# Side-chain swaps in a nanobody against a Synechococcales tetratricopeptide repeat domain protein

The surface this nanobody covers on its target, a tetratricopeptide repeat domain protein from Synechococcales, is made of helices and neighbouring loops, with leucines set among charged side chains. Everything said here about structures and binding comes from computed predictions, and nothing has been measured.

Target sequence: MEAIRRDACLRNVRLEQLQEQIKRCDAVVEAFPDDPAPRNDRYLLHSLAGNDKAACQDLRQAAKLAKAIPAERLDPQLRSDLEVRQQLCDPAGPAGAPAP

Starting nanobody: EVQLVESGGGLVQPGGSLTLSCAASGSTSNIEVMAWYRQAPGKKRELVAGIFRVGFALYMDSVKGRFTISRDNAKNSVYLQMNSLRAEDTAVYYCTANNMFTGDNPGRRYWGQGTLVTVSS

The predicted pose of the binder on its target:
Amino acid sequence: MEAIRRDACLRNVRLEQLQEQIKRCDAVVEAFPDDPAPRNDRYLLHSLAGNDKAACQDLRQAAKLAKAIPAERLDPQLRSDLEVRQQLCDPAGPAGAPAP
Amino acid sequence: EVQLVESGGGLVQPGGSLTLSCAASGSTSNIEVMAWYRQAPGKKRELVAGIFRVGFALYMDSVKGRFTISRDNAKNSVYLQMNSLRAEDTAVYYCTANNMFTGDNPGRRYWGQGTLVTVSS
Repeated sequence: MEAIRRDACLRNVRLEQLQEQIKRCDAVVEAFPDDPAPRNDRYLLHSLAGNDKAACQDLRQAAKLAKAIPAERLDPQLRSDLEVRQQLCDPAGPAGAPAP
Repeated sequence: EVQLVESGGGLVQPGGSLTLSCAASGSTSNIEVMAWYRQAPGKKRELVAGIFRVGFALYMDSVKGRFTISRDNAKNSVYLQMNSLRAEDTAVYYCTANNMFTGDNPGRRYWGQGTLVTVSS
């Protein structure tokens, strides 16, 4: 049995089988529950599939997990991506505004 | 209230190339995903490629290495460079854009009118 890679959610994506790929993302999230990156990856697939609520749930959880990581350990690109994307799910305003 | 306009379709020989273009207008500020779908006669519409705001792109297996999706966020435009075209690529190609859930409004997928690509000798 092959070990689950942290990047398996977006690795070798088969768009013809998007629902199956999203299920593979579920396994990655379960294997790395404290890592914001797999949830950000699943968010991308959910948004492509039109699963807007599920996409924003993953994004909110990814942002929460990212806050628990010291800034020097968090991938700067992931932090920037989460900040931009959170605005897409919560247009109400800047940091400190409640999420919808 | 996003409008999408595709262009660039046409007739091409196998092995040829085409570039499809799609410009989005209207309420474009919360578009995360732009994508190309295609539908051949008698077949279900299929997702060919998608590109996210930060430029990350995904492709169906049969077009990897042949097709390149790109995005210009300043112009709200998406492009599909299609190389090494095959007869199986013949389809109507549709540009799409997904805006995200915003407060009281569910996200929506918007569609262009489609542009025909025919690959034939």

Residues are numbered sequentially along each chain, not by an antibody scheme, and belong to the nanobody unless identified as the target's. Each candidate is made from the template, the best design so far, and compared with it.

1. What does Phe52→Leu do to binding? It weakens predicted binding, so the starting design remains the template. Phe52, in CDR2, rests against the target's helical Leu44 and Leu48. With leucine in its place, the nanobody cannot be positioned reliably on the target. Leucine is still hydrophobic, so the loss suggests that this patch needs the reach or broad, flat face of the ring.

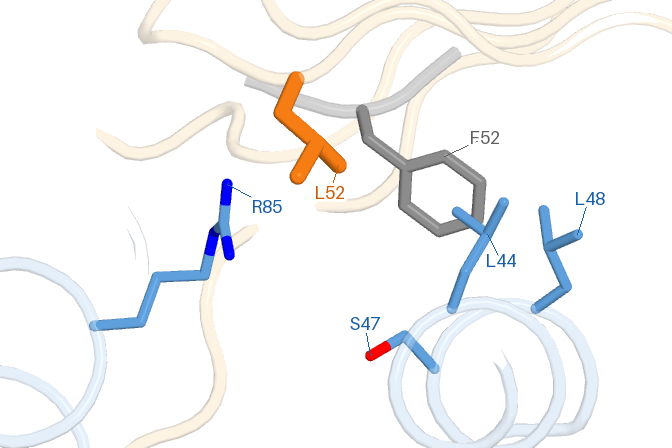
Phe52→Leu is shown near target Leu44 and Leu48, with the old side chain in gray, the new one in orange and target residues in blue. Throughout, dashed lines are the polar contacts of just the one model drawn; only those that persist from model to model count as bonds in the text.

2. Would you keep the candidate with Gly50→Phe and Phe52→Tyr, or drop it? Drop it; predicted binding suffers badly. In the template, Gly50 of CDR2 only grazes target Leu48, which Phe52 also covers. The candidate has no dependable bound structure. A ring at position 50 may crowd the site, and tyrosine's hydroxyl may be costly to bury among leucines, but the two effects cannot be separated.

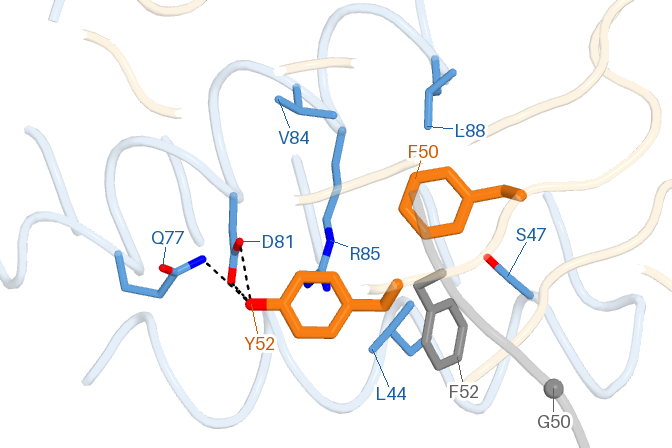
Phe52→Tyr and Gly50→Phe are shown with target residues including Leu44, Ser47 and Arg85.

3. Do Leu58→Asn and Arg109→Lys leave the target bound more firmly than the template does? No, far less firmly in the prediction, and the template stays. Leu58 in CDR2 lies against the target's loop residues Val13 and Leu15, while Arg109 in CDR3 hydrogen-bonds to the backbone of target Leu48 and Ala49. The new contacts are too uncertain to describe. Polar asparagine is probably a poor partner for a greasy loop, and lysine keeps arginine's charge without its wide fan of hydrogen-bond donors. Either could be responsible.

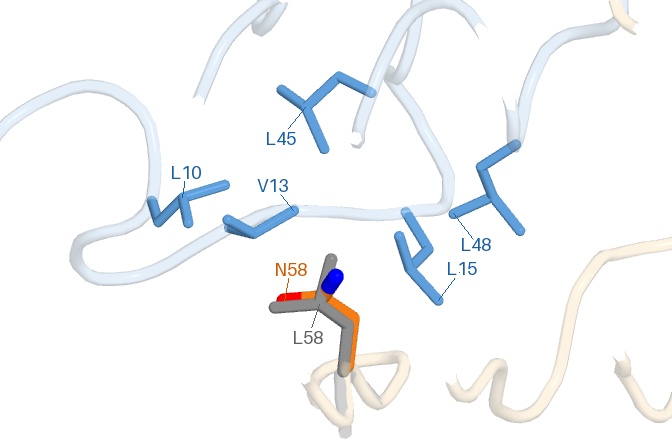
Leu58→Asn is overlaid on the template's pose beside target Val13, Leu15 and Leu48.

4. Judge the candidate with Asn98→Ile and Asn99→Val: does binding drop? Yes, it is predicted to drop steeply, and neither swap is kept. In the template's CDR3, Asn98 hydrogen-bonds to the backbone of target Ser47, and Asn99 only brushes target Asp52. No convincing complex emerges for the candidate. Isoleucine's side chain cannot supply that hydrogen bond, and adjacent branched residues may also reshape the loop.

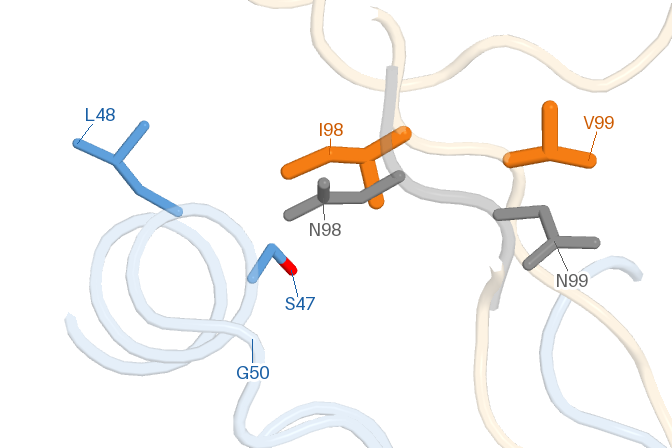
Asn98→Ile and Asn99→Val appear with target Ser47, Leu48 and Gly50.

5. Do Phe52→Glu and Arg109→Val improve complementarity at the interface? No, modelled binding is much worse, so the template stands. The swaps remove both the ring on target Leu44 and Leu48 and the arginine that bonds to the target's backbone, and the nanobody's placement becomes uncertain. Glutamate would put a charge against leucines, while valine is short and has no side-chain donor. Both are plausible causes.

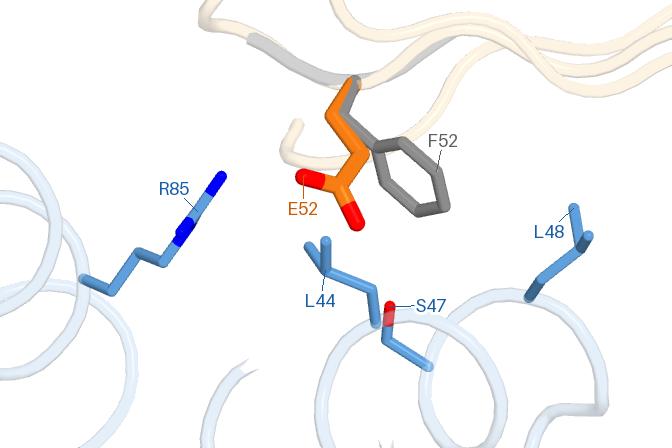
Phe52→Glu is overlaid on the template's pose near target Leu44, Ser47, Leu48 and Arg85.

6. Would the candidate with Ser29→Gly and Val33→Leu be preferred for engaging the target? No, the template is expected to bind better and is retained. In CDR1, Ser29 scarcely reaches target Leu88, whereas Val33 sits against target Ser47 and Leu48. The candidate gives no trustworthy arrangement to inspect. Leucine may be too long for the space valine fills, or glycine may loosen the loop.

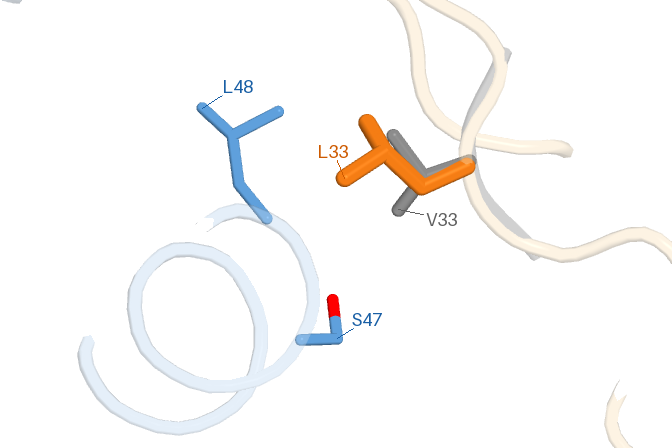
Val33→Leu is overlaid on the template's pose next to target Ser47 and Leu48.

7. What do Phe101→Gly and Gly103→Arg do to binding? They strengthen it in the prediction, and this candidate becomes the template. Despite its size, Phe101 in CDR3 only skims target Asp52, Cys56, Leu88 and Cys89. Gly101 instead hydrogen-bonds through its backbone to target Asp52. Gly103 hardly meets target Pro91, while Arg103 lies against target Arg60 despite their shared positive charge. Shedding an underused ring may let the loop settle while arginine adds contact surface, though neither swap can be credited alone.

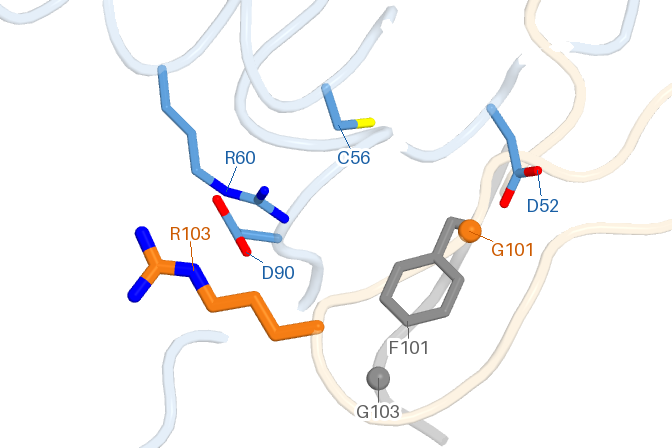
Phe101→Gly and Gly103→Arg are shown with target Asp52, Cys56, Arg60 and Asp90.

8. Would you keep the Asn105→Val candidate or drop it? Keep it; computed binding improves, and Val105 joins the template. Neither asparagine nor valine at this CDR3 position holds a lasting contact with the target, so the contacts do not explain the gain. An effect on the loop's shape is one possibility.

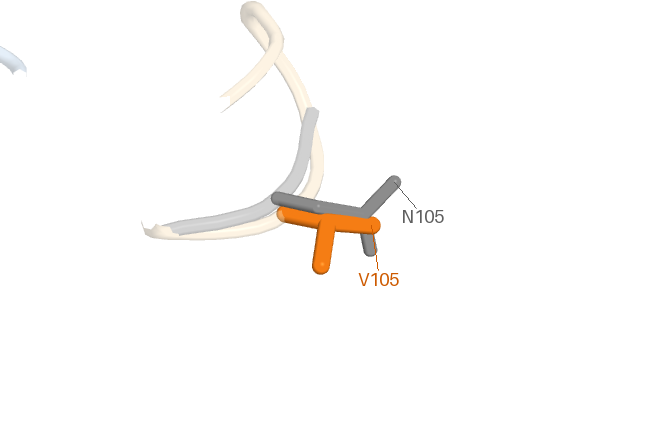
Asn105→Val is shown with no target residue close enough to be drawn.

9. Is the target held more firmly after Glu32→Gln and Tyr59→Arg? No, the predicted hold is far weaker, and both swaps are set aside. Glu32 in CDR1 hydrogen-bonds to target Tyr43 and nestles against that ring and target Leu88. Tyr59 in CDR2 makes only glancing contact with target Leu15. The candidate cannot be placed with confidence. Glutamine preserves glutamate's shape but loses its charge, which may matter near target Arg85, although the new arginine could also be to blame.

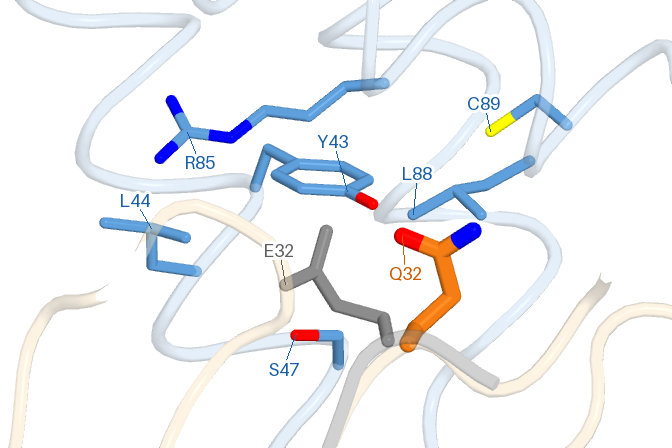
Glu32→Gln is overlaid on the template's pose among target Tyr43, Arg85 and Leu88.

10. Judge the candidate with Val54→Asp and Asn99→Thr: does binding drop? No, it climbs in the model, and this becomes the template. Val54 in CDR2 only brushes target Asp81, Val84 and Arg85. Asp54 forms a salt bridge with target Arg85, though it also lies near the like charge of target Asp81. Thr99 just reaches target Asp52, where Asn99 had no steady contact. Elsewhere, Glu32 settles against target Arg85, Phe56 leaves target Leu44, and Gly101 loses its hydrogen bond. The salt bridge is an attractive explanation, but threonine may contribute.

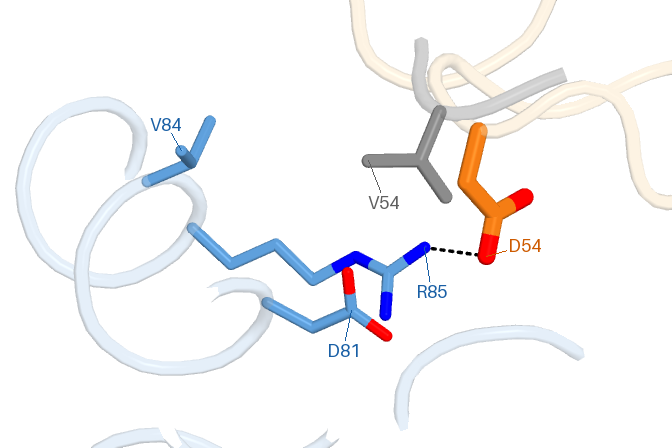
Val54→Asp appears beside target Asp81, Val84 and Arg85.

11. Do Arg53→Trp and Gly101→Val make the surfaces more complementary? No, predicted binding worsens, and the template is unchanged. Both positions go from faint contact to closer packing: Trp53 in CDR2 on target Val84, and Val101 on target Asp52 and Cys56. However, Arg103 loses its contact with target Arg60 and a salt bridge that it makes with target Asp90 in the current template. Bulk at 101 may shift CDR3 at a cost the new packing cannot repay, though tryptophan's part is unresolved.

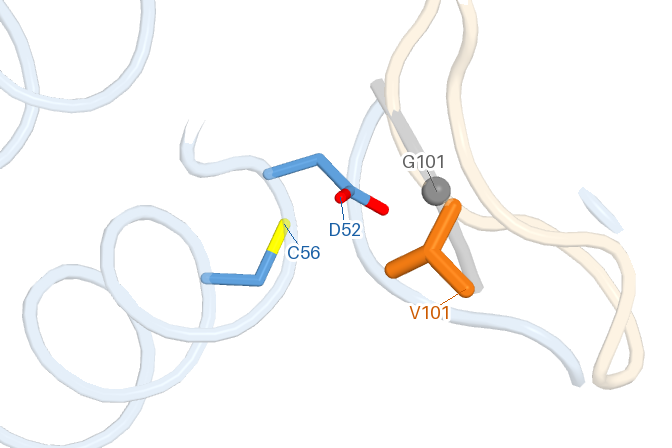
Gly101→Val is shown with target Asp52 and Cys56.

12. Would Ala35→Ile with Arg103→Tyr be preferred over the template? No, the template binds better in the prediction and stays. Ile35 in CDR1 presses on target Leu48, which alanine only grazes. Tyr103 lies against target Arg60 and hydrogen-bonds to it, removing the like-charge pairing but giving up the salt bridge to target Asp90. Arg109 also loses its bond to the backbone of target Ala49. The bridge may be worth more than its replacement, or isoleucine may disturb the fit around target Leu48.

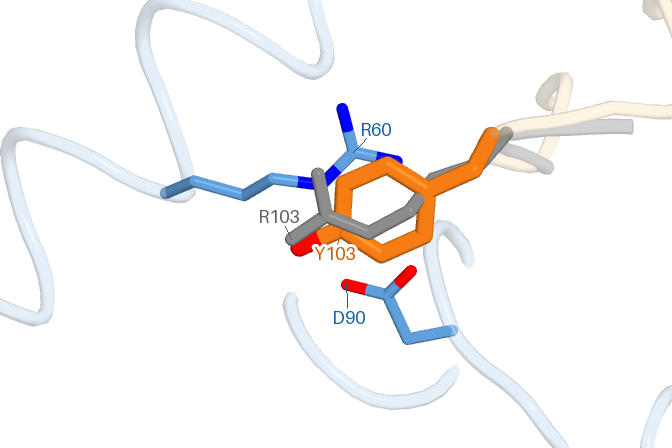
Arg103→Tyr appears with target Arg60 and Asp90.

13. What do Tyr59→Arg and Arg109→His do to binding? They greatly weaken predicted binding, and neither is carried forward. Position 59 remains in marginal contact with target Leu15. His109 has no stable contact, so arginine's hydrogen bonds to the backbone of target Leu48 and Ala49 disappear. Framework Lys64 also loses its bond to the backbone of target Val13, while Asn98 gains one to that of target Leu48. Histidine is probably too short to stand in for arginine, but Tyr59→Arg also features in candidate 9 and may do harm of its own.

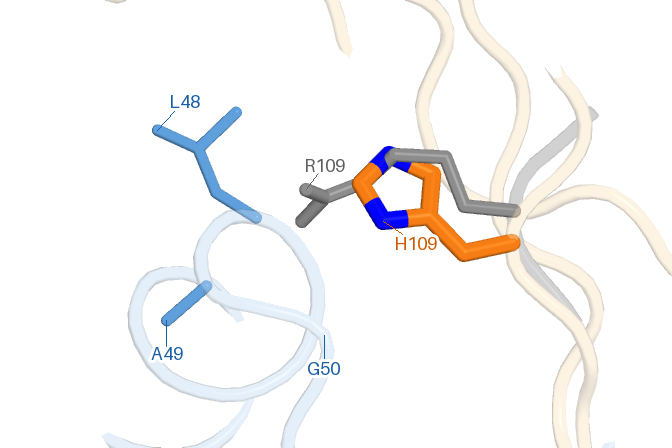
Arg109→His is shown beside target Leu48, Ala49 and Gly50.

14. Would you keep or drop the candidate with Gly101→Phe and Thr102→Val? Drop it; binding is expected to suffer. Where glycine makes only light contact, the restored ring rests on target Asp52 and Lys53. Position 102 moves from target Pro91 to target Cys89, Gly93 and Pro94. As in candidate 11, Arg103 parts from target Arg60 and Asp90. The repetition supports the idea that bulk at 101 displaces the loop, although Val102 may share the responsibility.

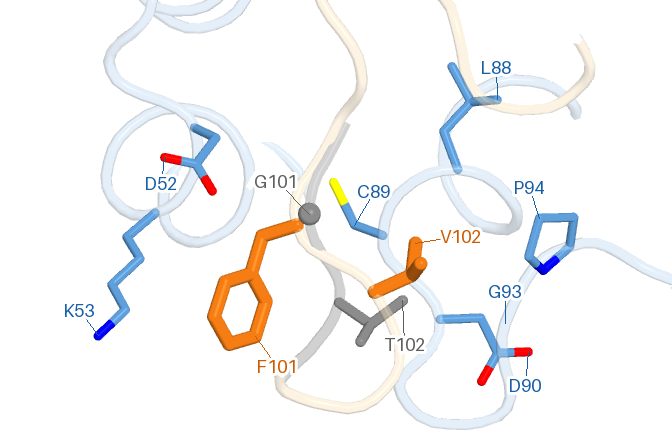
Gly101→Phe and Thr102→Val are shown with target residues including Asp52, Lys53, Cys89 and Pro94.

15. Do Phe56→Leu and Gly101→Ser leave the target bound more firmly? No, about as firmly in the prediction, so the template is retained. Phe56 in CDR2 leans on target Leu10, whereas leucine only skims target Leu10 and Leu44. Ser101 comes against target Asp52 and bonds to it through its own backbone, and Tyr59 gains a backbone hydrogen bond with target Leu15. Arg103 keeps its partners, suggesting that small serine fits the loop. Both swaps may be neutral, or a gain may offset a loss.

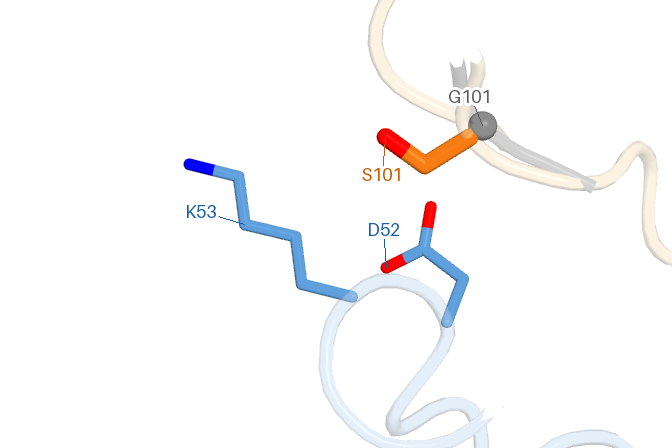
Gly101→Ser appears next to target Asp52 and Lys53.

16. Judge the candidate with Ser29→Met and Phe52→His: does binding drop? Yes, computed binding falls sharply, and the template stands. Methionine, like serine, hardly reaches target Leu88. His52 stays against target Leu44 and hydrogen-bonds to its backbone and to target Ser47, but no longer covers target Leu48. Glu32 also loses packing against target Arg85, as does Met100 against target Ser47 and Asp52. Although Met29 is not tested alone, the likely lesson is that new hydrogen bonds do not replace a well-fitted nonpolar ring here.

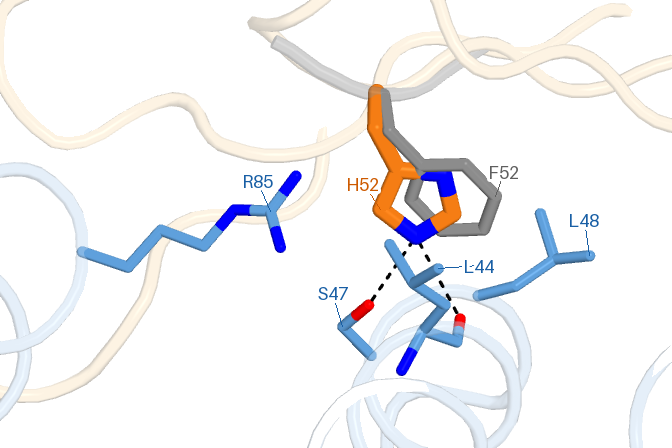
Phe52→His is shown with target Leu44, Ser47, Leu48 and Arg85.

17. Does Glu32→Trp improve complementarity at the interface? No, predicted binding is far worse, and glutamate stays. Tryptophan lies against target Tyr43, Cys56 and Leu88, but forfeits the hydrogen bond to target Tyr43 and the salt bridge to target Arg85. Some packing is gained elsewhere, while Leu58 and Lys64 lose hold of target Val13. Since this swap comes alone, the loss belongs to it. The site appears to favor a carboxylate with matched polar partners over a larger hydrophobic surface.

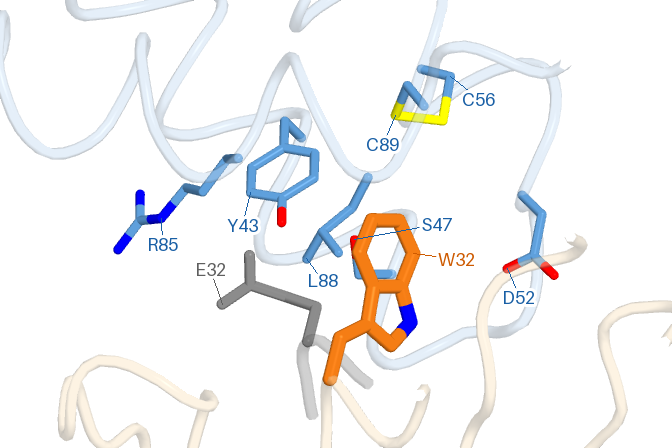
Glu32→Trp appears among target Tyr43, Cys56, Arg85 and Leu88.

The best design overall is candidate 10, which carries Val54→Asp, Asn99→Thr, Phe101→Gly, Gly103→Arg and Asn105→Val. It is predicted to bind far better than the start, and its interface is modelled with confidence.

Its sequence: EVQLVESGGGLVQPGGSLTLSCAASGSTSNIEVMAWYRQAPGKKRELVAGIFRDGFALYMDSVKGRFTISRDNAKNSVYLQMNSLRAEDTAVYYCTANTMGTRDVPGRRYWGQGTLVTVSS

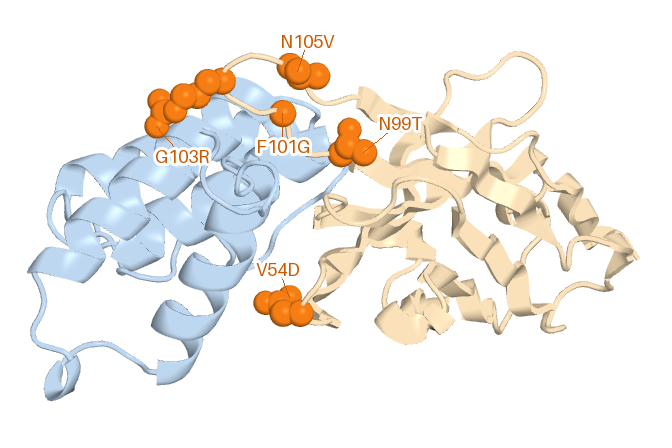
The whole final complex is shown with the target in pale blue, the nanobody in pale orange and the side chains that differ from the start as orange spheres.

On this target's helices, the predictions favor a nonpolar patch bordered by matched charges. The clearest preferences, each tested by a lone swap, are phenylalanine at 52 over target Leu44 and Leu48, and glutamate at 32 beside target Tyr43 and Arg85. Paired swaps give more tentative support to Asp54 facing target Arg85, compact Val33 on target Leu48, and hydrophobic Leu58 on target Val13 and Leu15. Met100 and the framework residues Leu47, Met60, Asp61 and Lys64 also make contact but are never varied.

In CDR3, the predictions favor side chains that can hydrogen-bond to the target's backbone from Ser47 to Ala49, as the nanobody's Asn98 and Arg109 do. They also lean toward a small residue at 101, arginine at 103 within reach of target Asp90, and valine at 105. They argue against smaller or more polar residues at 52, losing the carboxylate at 32, shortening Arg109, and hydrophobic bulk at 101. Extra packing is not expected to help when it costs the salt bridges already in place.